# Side-chain swaps in a minibinder against an XkdN-like protein

The target, an XkdN-like protein from Bacillales, had the sequence: MSKRLTVTDLLKEKEKYVMKDNVTEELYIERLDATITIQKPSRSLVLEAHGIEEEGGSDIFLIYNSVTEPNLKDAELQKAFDCKEPTDIVEKVFSPGEIVTIAQYGLSLAGYSDSVKRVKDLKN

The starting binder, 64 residues long, had the sequence: FQFWFDVLAEHARFIAYHYRIYKESGDGDARAMGLVLYELYRARYKYYKKVMLREMREAGAIPN

In silico complex, binder last:
């Protein structure tokens, strides 16, 4: 059961409804038995990812620039994993299934999921 | 292989969702971003379908 959104609701919970730039979330990676932290990708980051022609490159780029912990840009990490280019680290740390899932969660965090539904389409 | 079928089904839903925003939003910025995301999800769908098919071939579930 859902309630109707009112002006009083917006005034009372202003922080909830104001878009923020520094939204982060922790994601649990079962294979690693560890959590990572992802920051909401900006509109410009998403636009830049869209322009990447390499197959699968957009998700790698999004992850590289959105994951804040662990720091994928760390020089010791890059050297330890023998990274030729900075973004190589993403496929060396994460599996393909993890990559698609992390990237999709990032896009959802940025508000680009189907978070708005018609009332008649709700099932429970 | 159910994981990948579920991934592709989700991406197909988002393709349709963002195409609808592109076609139906009255806000020009929303329409432009809808088109970008429609194209992004189409490219992602195409790539991950290739990943799924490669894994199926390697497991012997479909011919090479």
């Amino acid at each position: 059961m859902s309630k109707r959104l009112t002006v009083t609701d917006l005034l009372k919970e202003k922080e909830k409804y104001v878009m923020k730039d520094n939204v982060t979330e922790e994601l649990y990676i079962e294979r690693l038995d560890a959590t990572i932290t992802i920051q909401k990708p900006s509109r410009s980051l998403v636009l830049e990812a869209h322009g990447i022609e390499e197959e699968g490159g957009s998700d790698i780029f999004l992850i590289y620039n959105s994951v804040t912990e662990p720091n994928l840009k760390d020089a010791e990490l890059q050297k330890a994993f023998d990274c030729k280019e900075p973004t190589d680290i993403v496929e060396k740390v994460f599996s393909p299934g993890e990559i698609v899932t992390i990237a999709q969660y990032g896009l959802s965090l940025a508000g680009y999921s189907d978070s708005v539904k018609r009332v008649k389409d709700l099932k429970n | 292989f159910q994981f990948w079928f579920d991934v592709l089904a989700e991406h197909a839903r988002f393709i349709a969702y963002h195409y609808r925003i592109y076609k139906e939003s009255g806000d020009g910025d929303a329409r432009a971003m809808g088109l970008v995301l429609y194209e992004l999800y189409r490219a992602r769908y195409k790539y991950y379908k290739k990943v799924m098919l490669r894994e199926m071939r390697e497991a012997g579930a479909i011919p090479n």

On the target, the site comprised helical residues, including Leu47, His50, Asp59, Val100 and Gln104, and loop residues at Glu55–Gly56 and Tyr112–Asp114. The binder met it with two helices. All structures and binding effects described here came from calculation rather than experiment. Each variant was compared with the template, the best design up to that point.

## Phenylalanine in place of His11

His11, on the binder's first helix, only grazed target Val100 and Gln104. Relative to the starting design, phenylalanine raised the predicted affinity, and this variant became the template. The new ring packed against Val100, whose nonpolar side chain probably suited it better than the polar imidazole.

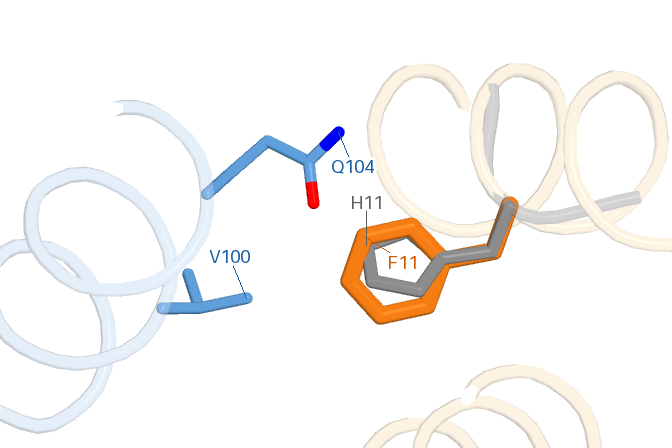
Phenylalanine in place of His11 beside target Val100 and Gln104, with the old side chain gray, the new one orange and target residues blue. Throughout, dashed lines are the polar contacts of just the one model drawn; the description keeps to bonds found in a majority of the models.

## Proline in place of Leu37

Leu37, on the binder's second helix, rested against target Tyr112. With proline, the affinity prediction went down, and the swap was dropped. Proline still touched Tyr112, but binder Met33 lost its packing on that residue and on target Leu47. Lacking a backbone amide hydrogen, proline may have distorted the helix.

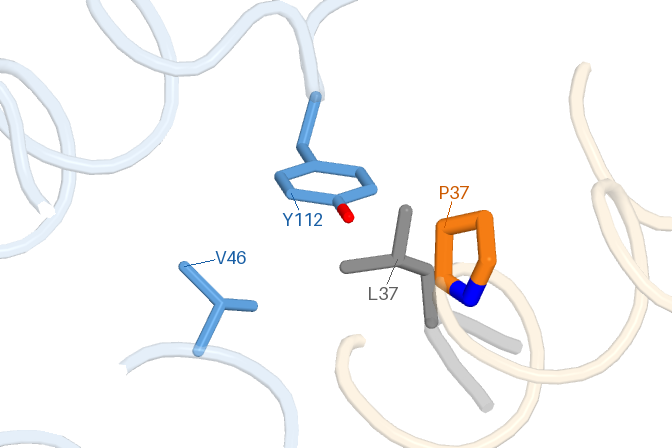
Proline in place of Leu37, with target Val46 and Tyr112.

## Asparagine in place of Phe14

Phe14, on the first helix, packed against target Ser113. With asparagine, the binder was expected to bind more tightly, and the template was updated. Asn14 itself made little contact, but binder Glu10 and Phe11 now packed on target Gln104, with Glu10 also hydrogen-bonding to it. The smaller side chain may have let these neighbors settle closer.

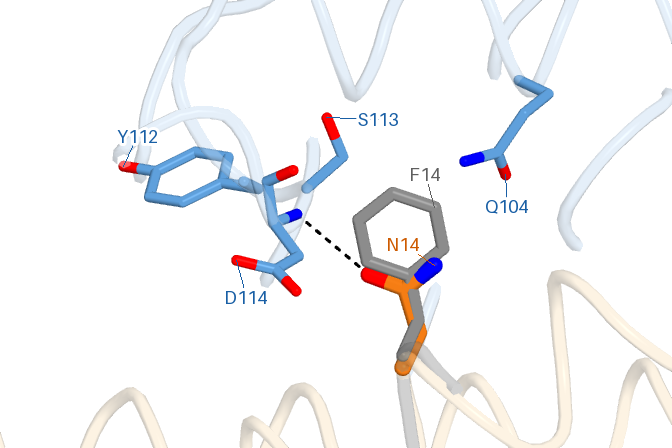
Asparagine in place of Phe14, with target Gln104, Tyr112, Ser113 and Asp114.

## Threonine in place of Arg44

Arg44, on the second helix, packed against target Asp59, formed a salt bridge with it and hydrogen-bonded to target Gln104. With threonine, the modelled binder held the target far less firmly, and arginine stayed. No reliable binding arrangement emerged. A short, neutral side chain presumably could neither span both partners nor complement the aspartate's charge.

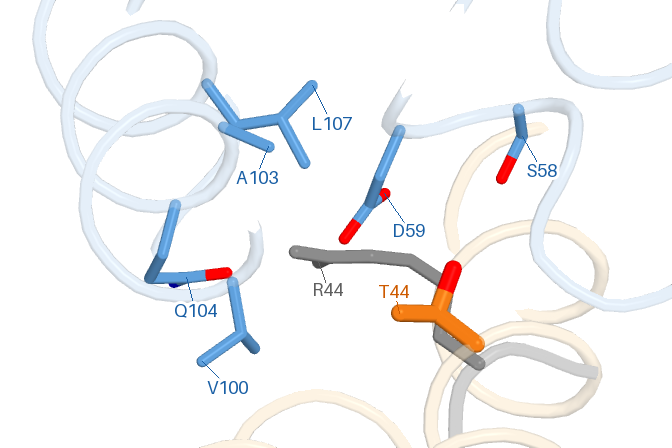
Threonine in place of Arg44, overlaid on the template's pose near target Asp59 and Gln104.

## Arginine in place of Ala16

Ala16, on the first helix, had no consistent contact with the target. After the swap to arginine, the complex was predicted to form about as readily, so the template stood. Arginine also found no steady partner, suggesting that this position lay outside the interface.

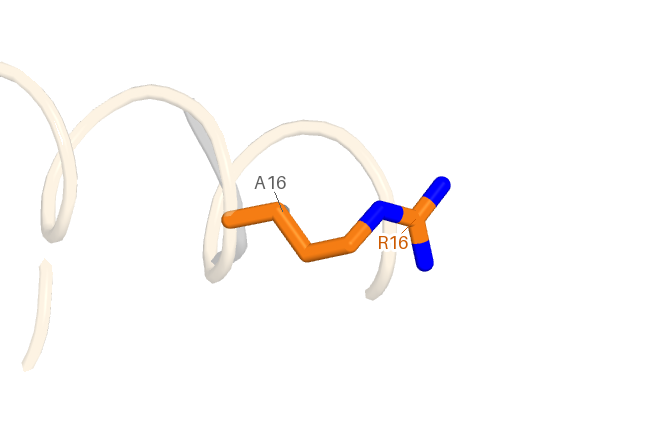
Arginine in place of Ala16, with no target residue near enough to draw.

## Lysine in place of Tyr17

Tyr17, on the first helix, lay against target Asp114. Lysine left predicted affinity near the template's and was not retained. It formed a salt bridge with Asp114 and a hydrogen bond to the backbone of target Ser113, which perhaps only offset the lost ring packing.

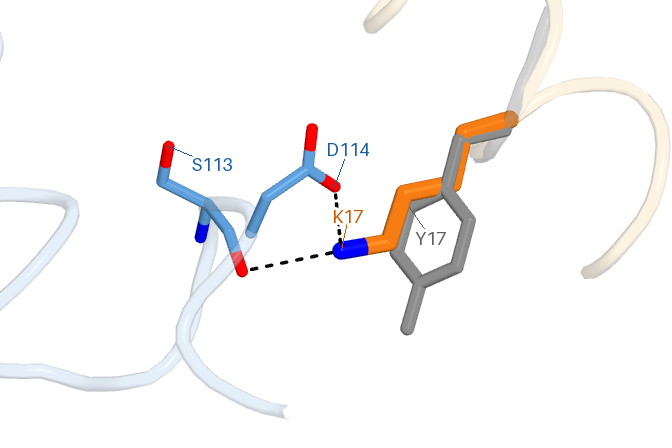
Lysine in place of Tyr17, with target Ser113 and Asp114.

## Asparagine in place of Lys46

Lys46, on the second helix, brushed target Glu55. With asparagine, the affinity prediction stayed essentially flat, and the template was unchanged. Asn46 made no lasting contact, so the lysine's marginal one had apparently contributed little.

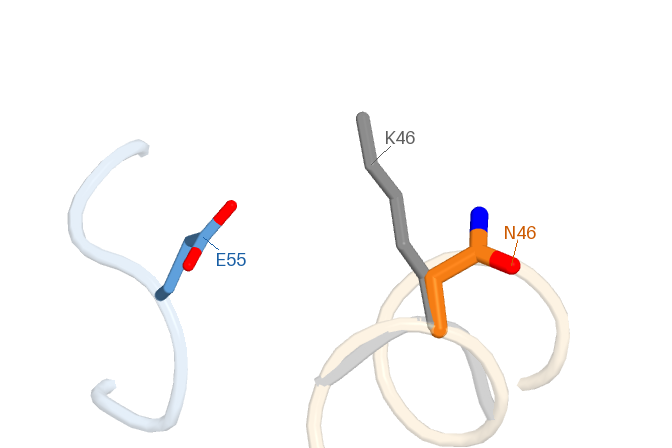
Asparagine in place of Lys46, with target Glu55.

## Glutamine in place of Arg44

This swap again replaced the arginine linking target Asp59 and Gln104. With glutamine, the binder was expected to bind much less tightly, and the variant was set aside. Gln44 hydrogen-bonded to target Ser58 and Asp59, but the salt bridge was gone, and Gln104 lost its hydrogen bonds to binder positions 10, 41 and 44. Together with threonine, this suggested a need for arginine's charge, reach or both.

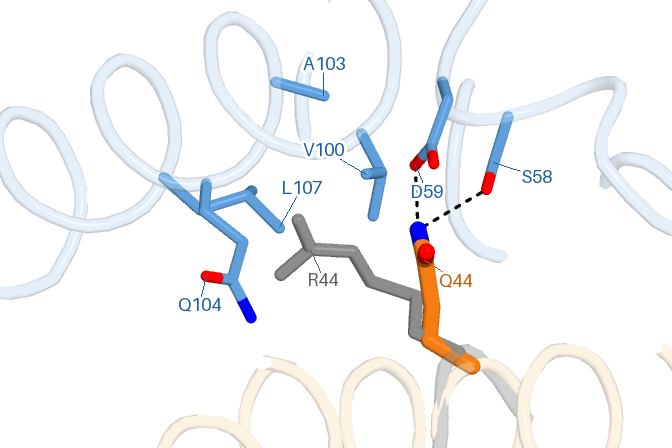
Glutamine in place of Arg44, with target residues including Ser58, Asp59 and Gln104.

## Arginine in place of Glu39

Glu39, on the second helix, packed against target His50 and hydrogen-bonded to it. Carrying arginine, the modelled binder held the target about as firmly, and the swap was not adopted. Arg39 had no steady contact, while binder Arg13 gained a salt bridge to target Asp114. The His50 contact was either minor or compensated elsewhere.

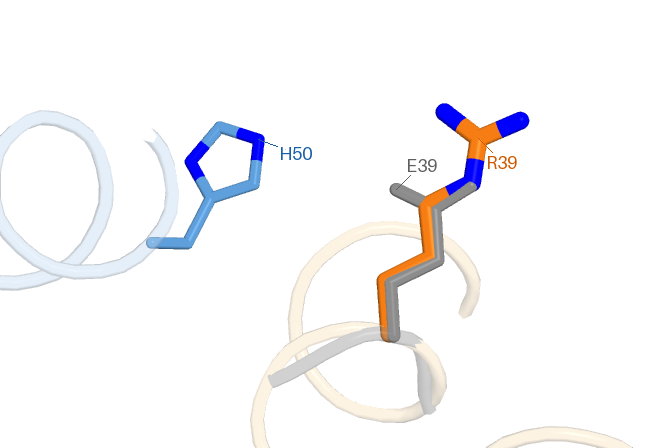
Arginine in place of Glu39, with target His50.

## Phenylalanine in place of Tyr17

This swap removed the hydroxyl from the ring resting on target Asp114. The complex was predicted to form about as readily, and tyrosine remained. Phe17 made no persistent contact, which, alongside the lysine result, implied that little depended on this position.

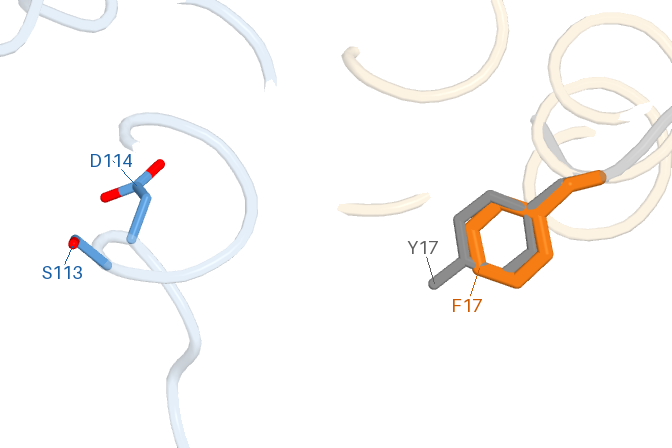
Phenylalanine in place of Tyr17, with target Ser113 and Asp114.

## Isoleucine in place of Val36

Val36, on the second helix, packed against target Leu47 and His50. Isoleucine kept computed affinity around the baseline and was not carried forward. It touched the same two residues, so the extra carbon seemed to fit without adding much.

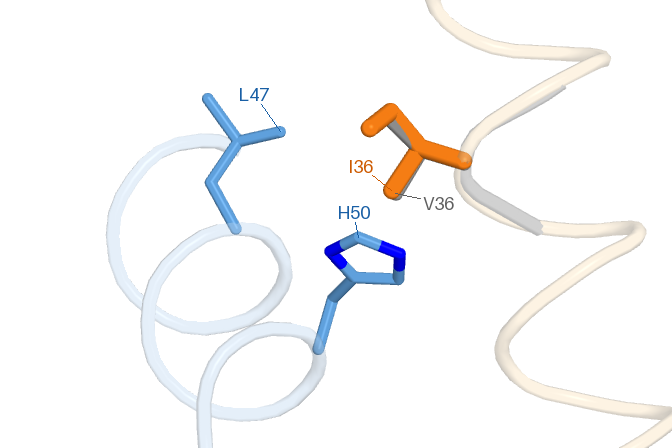
Isoleucine in place of Val36, with target Leu47 and His50.

## Phenylalanine in place of His18

His18, on the first helix, hydrogen-bonded to the backbone of target Tyr112. With phenylalanine, the affinity prediction went up, giving a new template. The ring packed on target Tyr112 and Ser113, while binder Tyr41 gained a hydrogen bond to the Tyr112 backbone. Added packing probably outweighed histidine's lost bond, particularly with another donor serving that backbone.

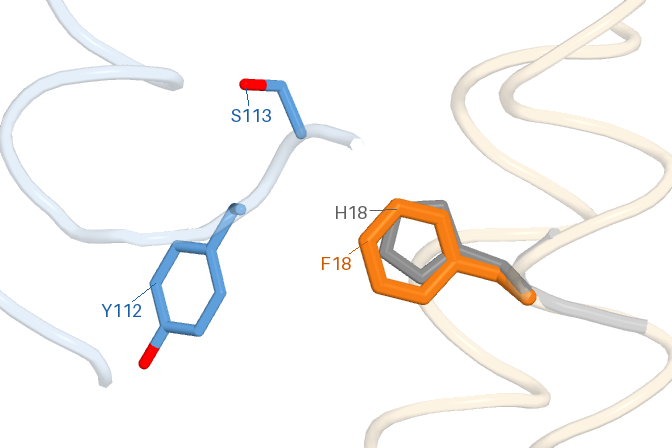
Phenylalanine in place of His18, with target Tyr112 and Ser113.

## Alanine in place of Arg13

Arg13, on the first helix, formed a salt bridge with target Asp114. With alanine, the binder was expected to bind about as tightly, and the template was kept. Ala13 had no regular contact with the target. The ion pair may have been worth little because water competed for both charges.

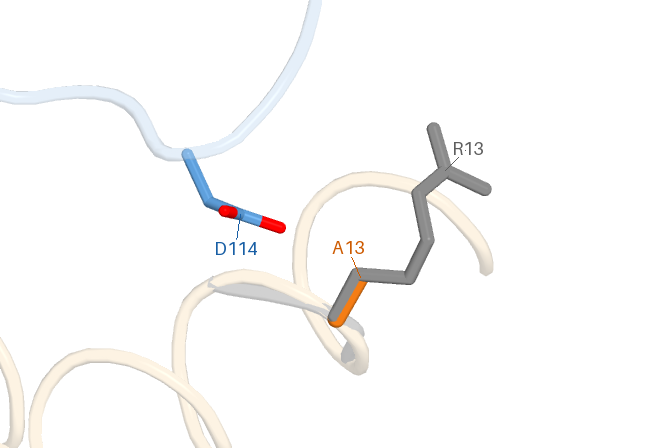
Alanine in place of Arg13 near target Asp114, with the old binder overlaid on the new pose.

## Arginine in place of Tyr41

Tyr41, on the second helix, packed on target Gln104 and hydrogen-bonded to both that residue and the backbone of target Tyr112. With arginine, the modelled binder held the target far less firmly, and the swap was discarded. Arg41 kept both hydrogen bonds but not the packing, and binder Asn14 lost a bond to the backbone of target Asp114. A flexible, charged chain seemed a poor substitute for the ring.

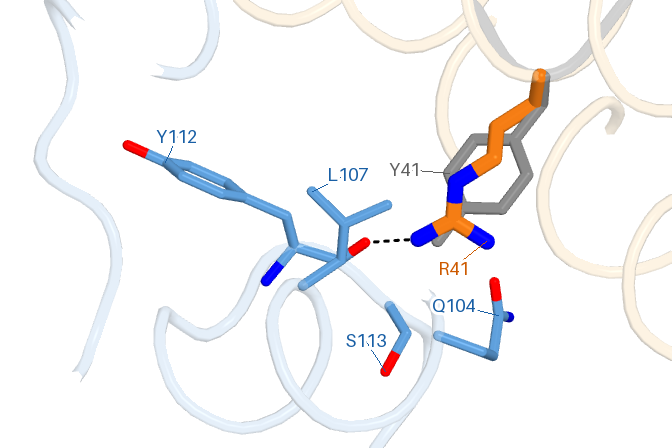
Arginine in place of Tyr41, with target Gln104, Leu107, Tyr112 and Ser113.

## Glutamine in place of Glu39

In this template, binder Glu39 hydrogen-bonded to target His50. With glutamine, the complex was predicted to form about as readily, and glutamate stayed. Gln39 preserved the bond and packed on His50. As with arginine, the negative charge appeared dispensable.

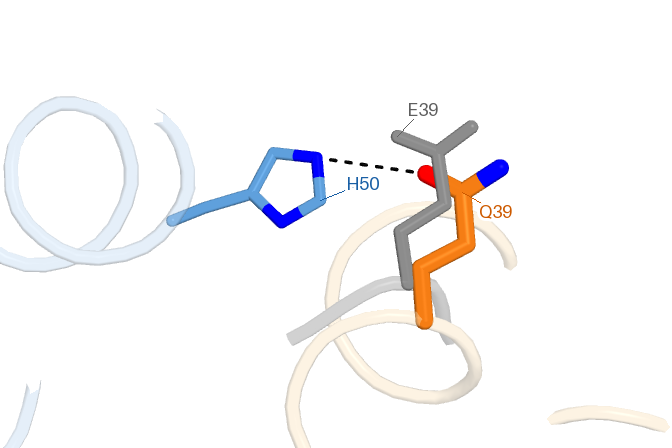
Glutamine in place of Glu39, with target His50.

## Lysine in place of Tyr41

This swap also replaced the tyrosine connecting target Gln104 and Tyr112. Lysine sharply lowered predicted affinity, and the template stood. Lys41 retained only the hydrogen bond to Gln104. Both basic replacements had lost the ring's packing and introduced a charge, and either change could have been responsible.

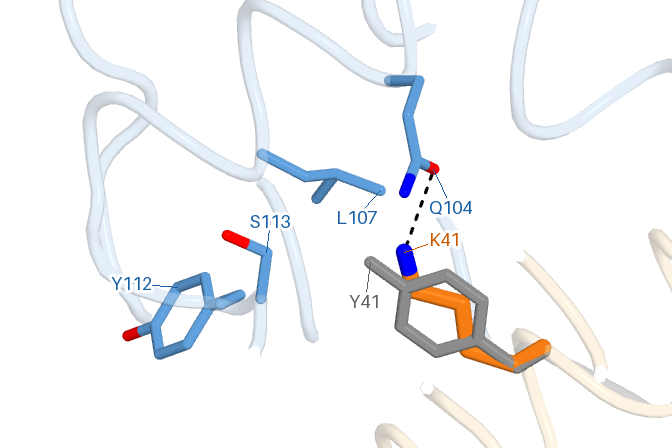
Lysine in place of Tyr41, with target Gln104, Leu107, Tyr112 and Ser113.

## Lysine in place of Tyr48

Tyr48, on the second helix, packed against target Asp59 and Val100 and hydrogen-bonded to Asp59. With lysine, the affinity prediction fell steeply, and tyrosine was retained. Lys48 formed a salt bridge with Asp59 and still touched Val100, but neither it nor binder Arg44 packed on Asp59. The ring had probably filled this space better and helped position the arginine.

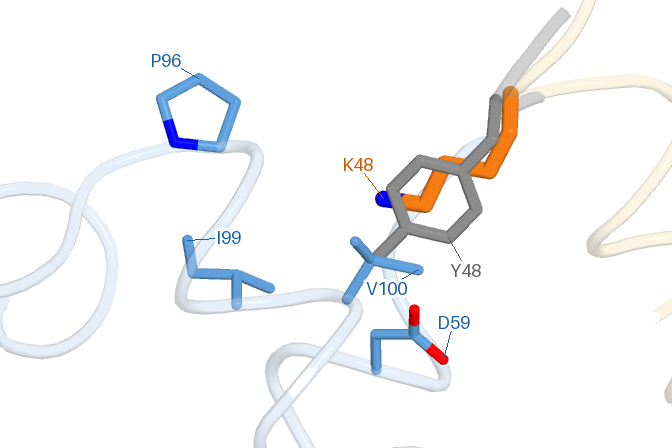
Lysine in place of Tyr48, with target Asp59, Pro96, Ile99 and Val100.

## The resulting design

The best design carried phenylalanine in place of His11, asparagine in place of Phe14 and phenylalanine in place of His18. It was predicted to bind far better than the starting design, with a confidently modelled interface.

Its sequence was: FQFWFDVLAEFARNIAYFYRIYKESGDGDARAMGLVLYELYRARYKYYKKVMLREMREAGAIPN

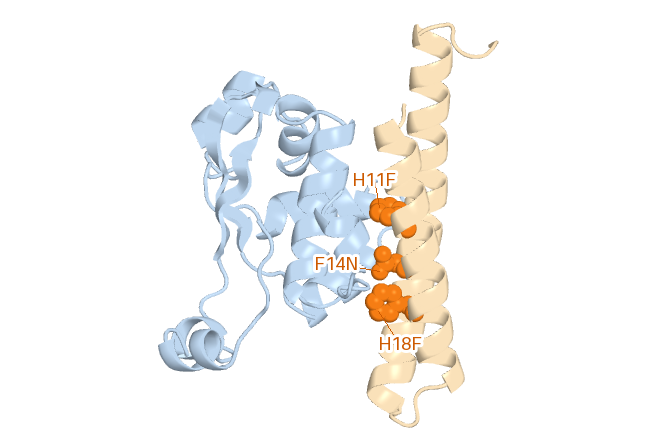
The final complex, with the target pale blue, the binder pale orange and side chains that differ from the start as orange spheres.

## What the target wanted from a binder

The predictions favored three anchors on the binder's second helix: Arg44 linking target Asp59 and Gln104, Tyr41 between target Gln104 and Tyr112, and Tyr48 against target Asp59 and Val100. On the first helix, they preferred phenylalanine at position 11, against target Val100, and at 18, against target Tyr112, with the smaller, polar asparagine at 14. Binder Phe3, Trp4, Val7, Met33 and Leu40 supplied further nonpolar packing, although their importance went untested.

Binder positions 13, 16, 17, 36, 39 and 46 tolerated the swaps tried, and a salt bridge to target Asp114 brought no clear predicted advantage. The predictions argued against proline at binder position 37, shorter neutral residues at 44, and basic chains replacing the tyrosines at 41 and 48, even where hydrogen bonds survived or a new salt bridge formed.